User: What surface does this minibinder cover on its target, a YraN family protein from an unclassified Bifidobacterium?

Target: MNTQISAAQQRQTTTCFGGSTNTDDNTVLNDTDLNSTASEGLLAELEEELAMPDLSAKQLGKIGEQYAAAWLAQLGWHVLARNWSTRFGELDIIMMTPEHIVVFVEVKTRRTQRYGSPQEAITPHKQANLHHAGALWLAGPGKSIRRTGIRFDAMSILLEGNRPRVQHIPGAF

Starting binder, 81 residues: MNYYEIVKDMDREELKKLLDKLKEEFKGYKVDPEIRRFIEKEFKEVEKKLEENPDGGEDLDDLRMAMVDLMIYFELFFRPQ

Structure prediction before any mutation:
């Protein structure tokens, strides 16, 4: 009866991006998600954070995931969830496109370009686990979200140089 | 994959046949008990929606969306490439 699917629900974290408010403390609901000007300011702030010299790998990864979500939100995508955990693994970012495709995005933030494309970091075993985690999310928190399809994307954020360089590979895995 | 394009014009009987085909395909898989229970629960959801539309005279959209989800789950669990 319980509920290994229930365990996935117990570990979910729900995070909403687009955090600027345009009015009173508790009245900003839908306009914040659509405000492209707020997205531009957030990207600049995150770029400053990513440029800090003494970030640990964990801090770098966390800020990188925030940057990736903000970068995609600037394209009109909506954040549905971040850092959602299951026994199969953690889904970094879950987004919806304007076309109602639910996209699961794996993010890697790096300081050098010495390694290959972002999709090379996703082994067949990890890919299968992320697919299973995606299914659990779709059947749990995402059940009420009408969608026409799904996709798994890879995204890298390279910090070599003056600004982060984004590589986004749709359907990478 | 846009599974909605596959089902958007199916009537109730076509959707029932598709469900039956997926149930037959499922019998051929060796599955982890947790995944088996999950998929069987989703089969019952589609069957419930079929019973809610016995004559096909009502909007079939909910049934089609449930079928889309079932097809997505088959892709994610059984067709990894």
């Amino acid at each position: 009866m319980n509920t290994q699917i229930s365990a996935a629900q117990q570990r979910q974290t729900t995070t909403c991006f687009g955090g600027s408010t345009n009015t009173d403390d508790n009245t900003v609901l839908n306009d914040t998600d659509l405000n492209s000007t707020a997205s531009e300011g957030l990207l600049a702030e995150l770029e400053e954070e990513l440029a800090m010299p003494d970030l640990s790998a964990k801090q770098l990864g966390k800020i990188g995931e925030q940057y990736a979500a903000a970068w995609l939100a600037q394209l009109g995508w909506h954040v549905l969830a971040r850092n959602w955990s299951t026994r199969f693994g953690e889904l970094d970012i879950i987004m919806m496109t304007p076309e109602h495709i639910v996209v699961f995005v794996e993010v890697k933030t790096r300081r050098t370009q010495r390694y290959g494309s972002p999709q090379e970091a996703i082994t067949p075993h990890k890919q299968a686990n992320l697919h299973h985690a995606g299914a659990l999310w779709l059947a749990g928190p995402g059940k009420s979200i009408r969608r026409t399809g799904i996709r798994f994307d890879a995204m890298s954020i390279l910090l070599e140089g003056n600004r982060p360089r984004v590589q986004h590979i749709p359907g990478a895995f | 994959m846009n599974y909605y394009e596959i089902v958007k014009d199916m009537d109730r009987e076509e959707l029932k046949k598709l469900l039956d085909k997926l149930k037959e395909e499922f019998k051929g898989y060796k599955v982890d008990p947790e995944i088996r229970r999950f998929i069987e629960k989703e089969f019952k959801e589609v069957e419930k929606k079929l019973e809610e539309n016995p004559d096909g005279g009502e909007d079939l959209d909910d049934l089609r969306m449930a079928m889309v989800d079932l097809m997505i789950y088959f892709e994610l669990f059984f067709r990894p490439q």

Expert: It covers a target helix carrying His131, His132, Ala135 and Ala139, and a neighbouring strand carrying Gly149, Ile150 and Phe152. Target loops add the positively charged Arg87, Arg146 and Arg147. The binder meets this surface mainly with its fourth helix, helped by its third.

All structures and binding changes here are computed, with no measurement to confirm them. Each trial is compared with the reference, meaning the best design so far.

User: Would you keep the Asp69Pro variant or drop it?

Expert: Drop it; predicted binding suffers badly. Asp69, in the binder's fourth helix, forms a salt bridge with target Arg147. With proline there, no reliable bound arrangement emerges, so there are no new contacts to interpret. Proline removes the charge and lacks the backbone NH that a helix uses for hydrogen bonding. Either could matter, and this trial cannot separate them.

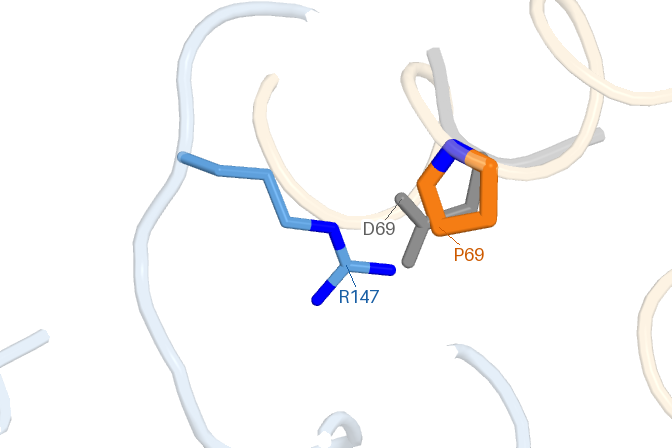
Asp69Pro beside target Arg147, with the old side chain in gray, the new one in orange and the target in blue. In every panel, a dashed line is a polar contact in that particular model; the text counts only contacts that most of the models share.

User: If I leave Leu76Tyr off the panel, am I missing a better binder?

Expert: No, binding is predicted to decline. Leu76, further along the same binder helix, rests against target His131, Ala135 and Phe152. Tyrosine trades Ala135 for target Ile150, and the binder shifts, separating its Met65 from target Arg146 and its Tyr73 from target Ala139. The larger ring probably cannot fit between the target's helix and strand without displacing the binder.

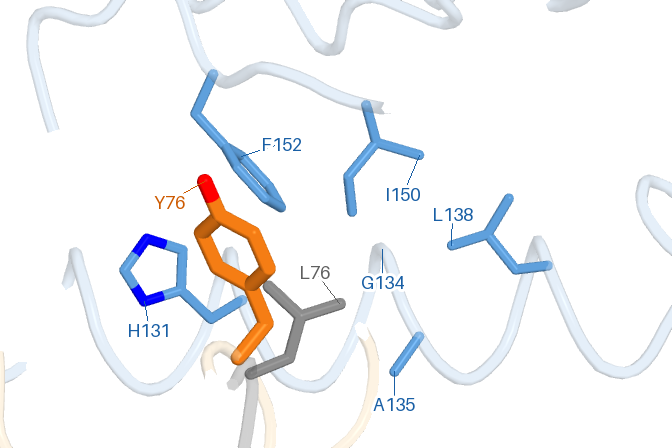
Leu76Tyr among target His131, Ala135, Ile150 and Phe152.

User: Is Met65Tyr a stronger binder than the reference?

Expert: Yes, much stronger in the prediction, and it becomes the reference. At this fourth-helix position, methionine and tyrosine both lie against target Arg146 and Arg147. A flat aromatic ring with a polar hydroxyl may suit arginines better than a flexible methionine does.

The surroundings adjust too. The salt bridge to target Arg146 passes from binder Asp61 to Asp62, and binder Val68 meets target Thr148, although binder Tyr73 leaves target Ala139.

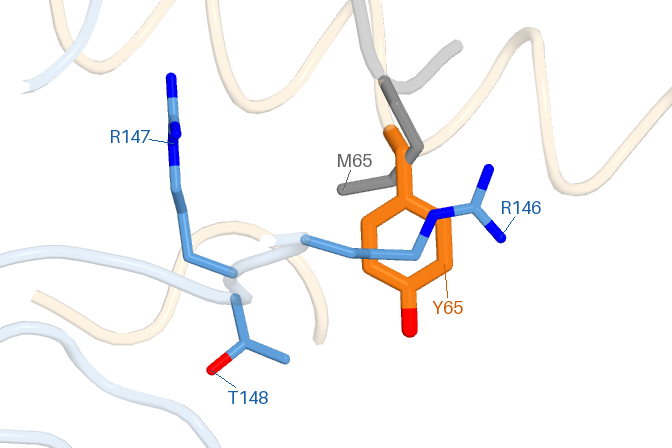
Met65Tyr beside target Arg146, Arg147 and Thr148.

User: Does Ile72Asp outperform this reference?

Expert: No, it is predicted to underperform. Ile72, in the binder's fourth helix, covers Gly149 and Ile150 of the target strand. Aspartate still touches Ile150 and forms a salt bridge with target Arg147. Other contacts appear, including a bridge from binder Glu42 to target Lys143, but binder Tyr65, Val68 and Tyr73 lose target Arg147, Thr148 and Ala135, respectively. The new charge pairs apparently do not repay the lost packing and the cost of partly burying a carboxylate.

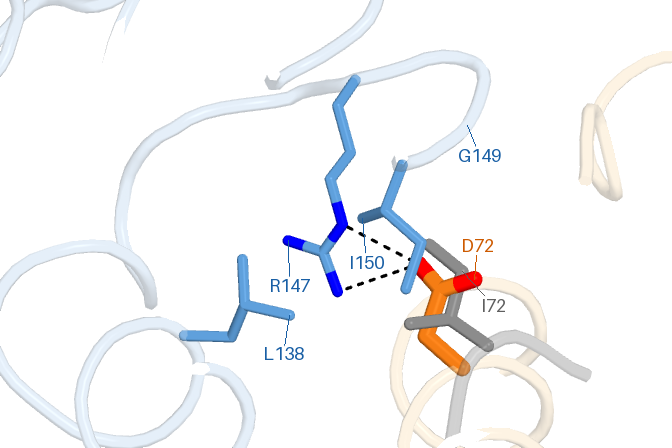
Ile72Asp with target Leu138, Arg147, Gly149 and Ile150.

User: Is binding lost or retained with Phe74Leu?

Expert: It is retained at about the same predicted level, so the reference stays. Although position 74 is in the binder's fourth helix, neither side chain makes lasting contact with the target. Binder Tyr73 gains a hydrogen bond to the backbone of target Ala139, without evident benefit.

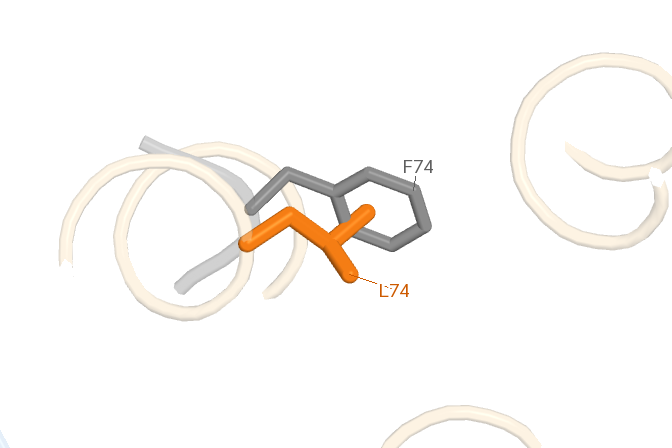
Phe74Leu, with no target residue near enough to draw.

User: What happens to binding if we go with Leu76Ala?

Expert: Predicted binding gets much weaker. Where the binder's leucine reaches target His131, Ala135 and Phe152, alanine reaches only Ala135. Binder Glu75 picks up target Ile150, while binder Tyr65 loses target Arg147. A methyl group probably leaves this hydrophobic space underfilled. Together with the tyrosine result, that suggests a site with a preferred size.

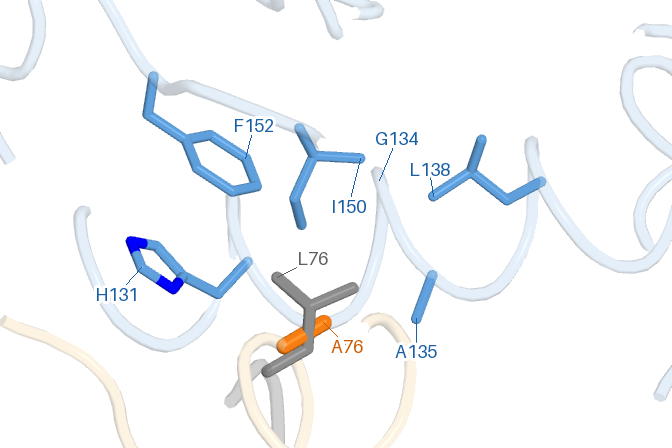
Leu76Ala among target His131, Ala135, Ile150 and Phe152.

User: Would you keep or drop Phe77Ile?

Expert: Drop it; computed binding falls sharply. Phe77, in the binder's fourth helix, lies against His132 and Ala135 on the target helix, whereas isoleucine finds no stable contact. It is still hydrophobic, but its shorter, branched side chain seems to lack the ring's reach.

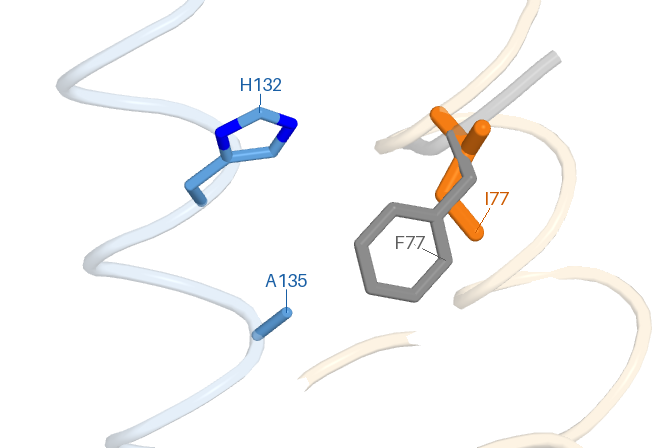
Phe77Ile beside target His132 and Ala135.

User: Would skipping Asp32Glu mean missing a better binder?

Expert: No, it is expected to bind about the same, and aspartate stays. Position 32 lies in a binder loop, and neither acid engages the target consistently in this design. The extra methylene appears to have little to affect.

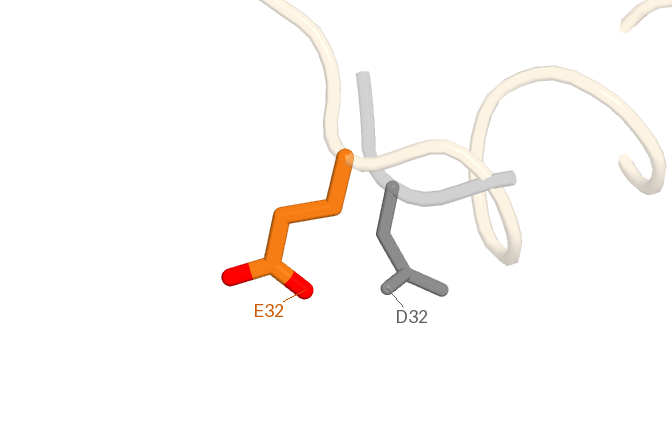
Asp32Glu, with no target residue within drawing distance.

User: Does Tyr65Trp bind more strongly than the reference?

Expert: No, its modelled binding is weaker. The binder's tyrosine contacts target Arg146 and Arg147, while tryptophan contacts Arg146 and Thr148. Binder Asn2 gains target Thr148 and binder Ile35 gains target His132. However, backbone hydrogen bonds disappear from binder Met1 to target Ile150 and from binder Tyr4 to target Thr148, along with Tyr4's packing there.

The bulkier ring may unsettle the binder's N-terminus. Tyrosine seems to offer the arginines an aromatic face without that crowding.

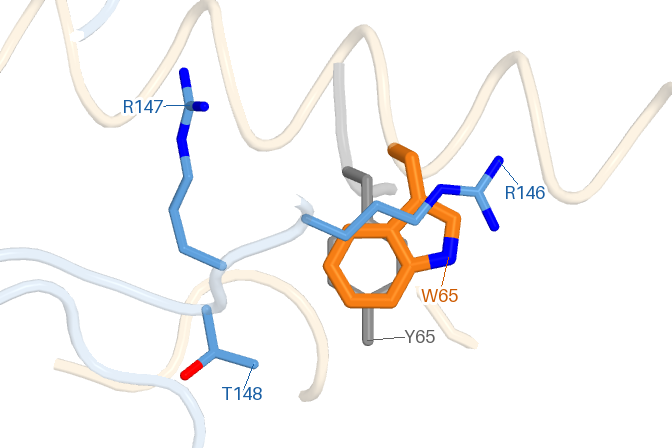
Tyr65Trp beside target Arg146, Arg147 and Thr148.

User: Does Phe38Ile outperform the reference?

Expert: Yes, it is predicted to bind better, and it joins Met65Tyr in the new reference. Position 38, in the binder's third helix, touches target Ala139 with either side chain. The gains lie nearby: binder Asp32 forms a salt bridge with target Arg87, binder Glu34 meets target Leu136, and binder Ile35 meets target His132. The smaller side chain plausibly lets this helix and the adjoining loop settle closer to the target.

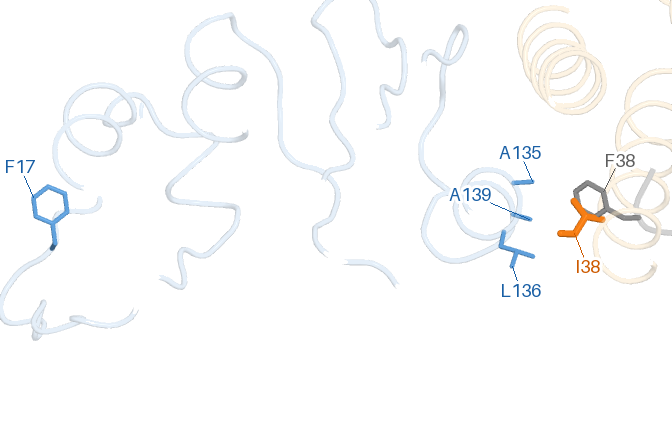
Phe38Ile with target Phe17, Ala135, Leu136 and Ala139.

User: On this reference, is binding lost or retained with Asp32Glu?

Expert: Some is lost; predicted binding declines. Binder Asp32 now pairs with target Arg87, and glutamate keeps that bridge. Elsewhere, target His131 loses its hydrogen bond with the backbone of binder Leu76 and its contact with binder Phe77. With the loop engaged, accommodating a longer acid may nudge the binder out of position, which would explain why the same substitution is harmless in the earlier design.

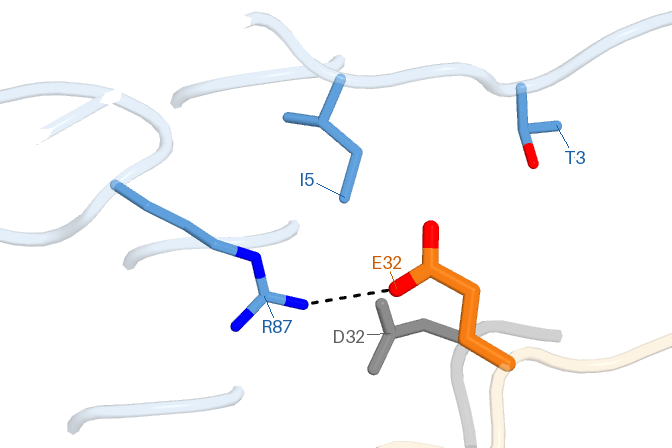
Asp32Glu with target Thr3, Ile5 and Arg87, the old binder superimposed on the new pose.

User: What happens if we go with Phe77Ile now?

Expert: Predicted binding is roughly unchanged, so the reference keeps phenylalanine. The ring touches target His131, His132 and Ala135, and isoleucine again makes no lasting contact. Target His131 also loses its links to binder Leu76's backbone and Gln81, while binder Ile35 gains target Leu136 and binder Glu75 gains target Ile150.

These contacts do not fully explain why the earlier large penalty vanishes. Perhaps the better-seated third helix makes the binder less dependent on the ring.

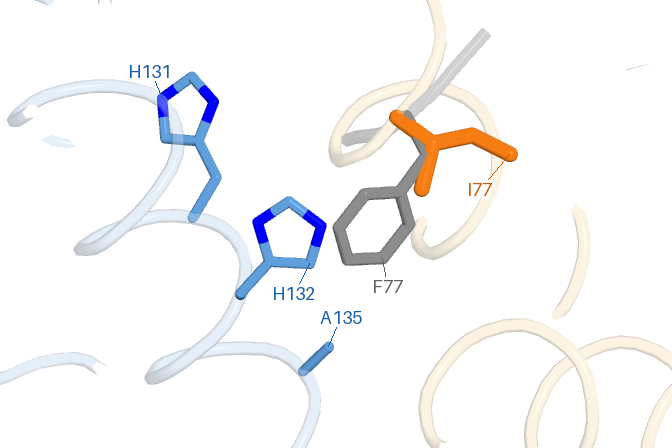
Phe77Ile beside target His131, His132 and Ala135.

User: Is Leu22Phe a stronger binder than the reference?

Expert: No, the predictions rate them about equal, and leucine stays. Position 22 sits in the binder's second helix, where neither residue holds a contact with the target. Binder Gln81 slips away from target His131 at no apparent cost.

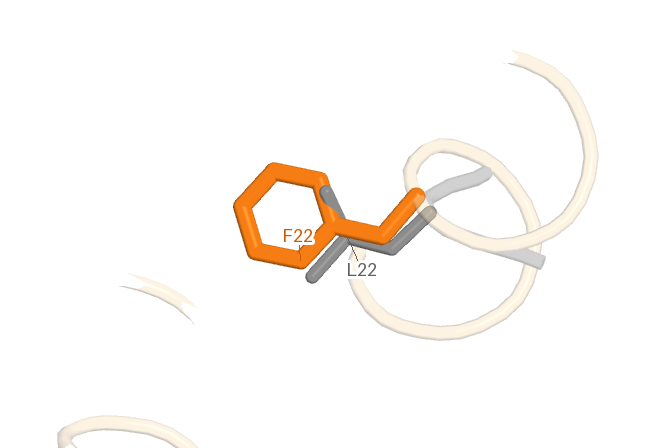
Leu22Phe, with no target residue close enough to show.

User: Would I miss a better binder by passing over Leu76Ala on this reference?

Expert: No, drop it; predicted binding declines steeply. Binder Leu76 here nestles among target His131, Ala135, Ile150 and Phe152, and its backbone hydrogen-bonds to His131. Alanine only grazes target His131, His132, Ala135 and Ile150, and binder Phe77 and Gln81 lose His131 as well.

Binder Tyr73 gains a hydrogen bond to target Leu138's backbone and a contact with target Ala139, but these apparently cannot replace the leucine's hydrophobic bulk.

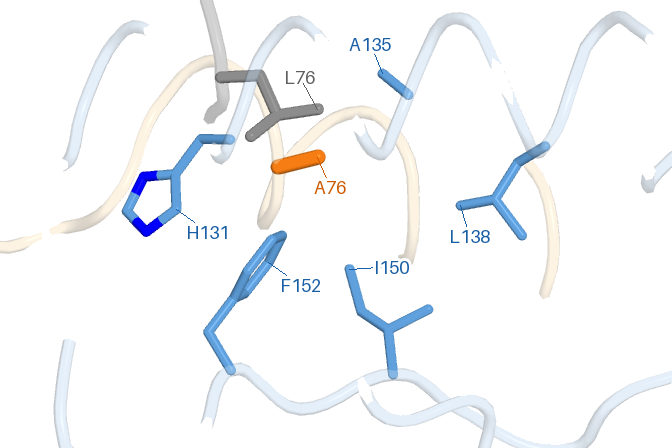
Leu76Ala among target His131, Ala135, Leu138, Ile150 and Phe152.

User: Does Ile72Tyr make a stronger binder than the reference?

Expert: No, a weaker one by prediction. The binder's isoleucine covers target Gly149 and Ile150, while tyrosine keeps only Ile150. Binder Glu45 gains a salt bridge with target Lys143, but binder Leu76 loses target Ala135 and Ile150 and its backbone bond to target His131. The large ring probably disturbs the seating of that leucine, one helical turn away.

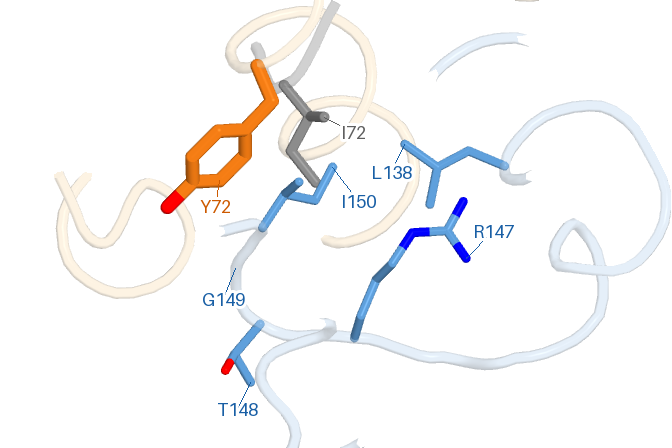
Ile72Tyr with target Leu138, Arg147, Thr148, Gly149 and Ile150.

User: Which design comes out best overall?

Expert: The one carrying Met65Tyr and Phe38Ile. It is predicted to bind far better than the start, with a confidently modelled interface.

Final binder: MNYYEIVKDMDREELKKLLDKLKEEFKGYKVDPEIRRIIEKEFKEVEKKLEENPDGGEDLDDLRYAMVDLMIYFELFFRPQ

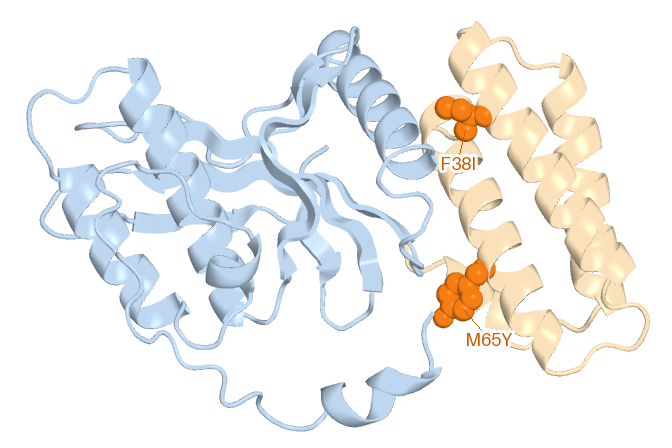
The whole final complex, with the target pale blue, the binder pale orange and the Phe38Ile and Met65Tyr side chains as orange spheres.

User: So what does this target want from a binder?

Expert: The predictions favor medium-sized aliphatic side chains at the centre: binder Ile72 over the target strand, and binder Leu76 between that strand and the target helix. At binder position 65 they prefer tyrosine to methionine or tryptophan against target Arg146 and Arg147. At binder position 38 they prefer isoleucine to phenylalanine against target Ala139. Binder Phe77 covers the target's histidines, though it matters much less once Ile38 is present.

Around this core, acids meet the target's arginines: binder Asp32 and Glu34 pair with Arg87, binder Asp62 with Arg146, and binder Asp69 with Arg147. The binder's N-terminal backbone also bonds to target Thr148 and Ile150. Most of these outer contacts are not individually tested.

In the binder, the predictions argue against proline at 69, aspartate or tyrosine at 72, alanine or tyrosine at 76, and a longer acid at 32 once that loop is engaged. They favor side chains sized to preserve their neighbours' packing, even over substitutions that add a salt bridge.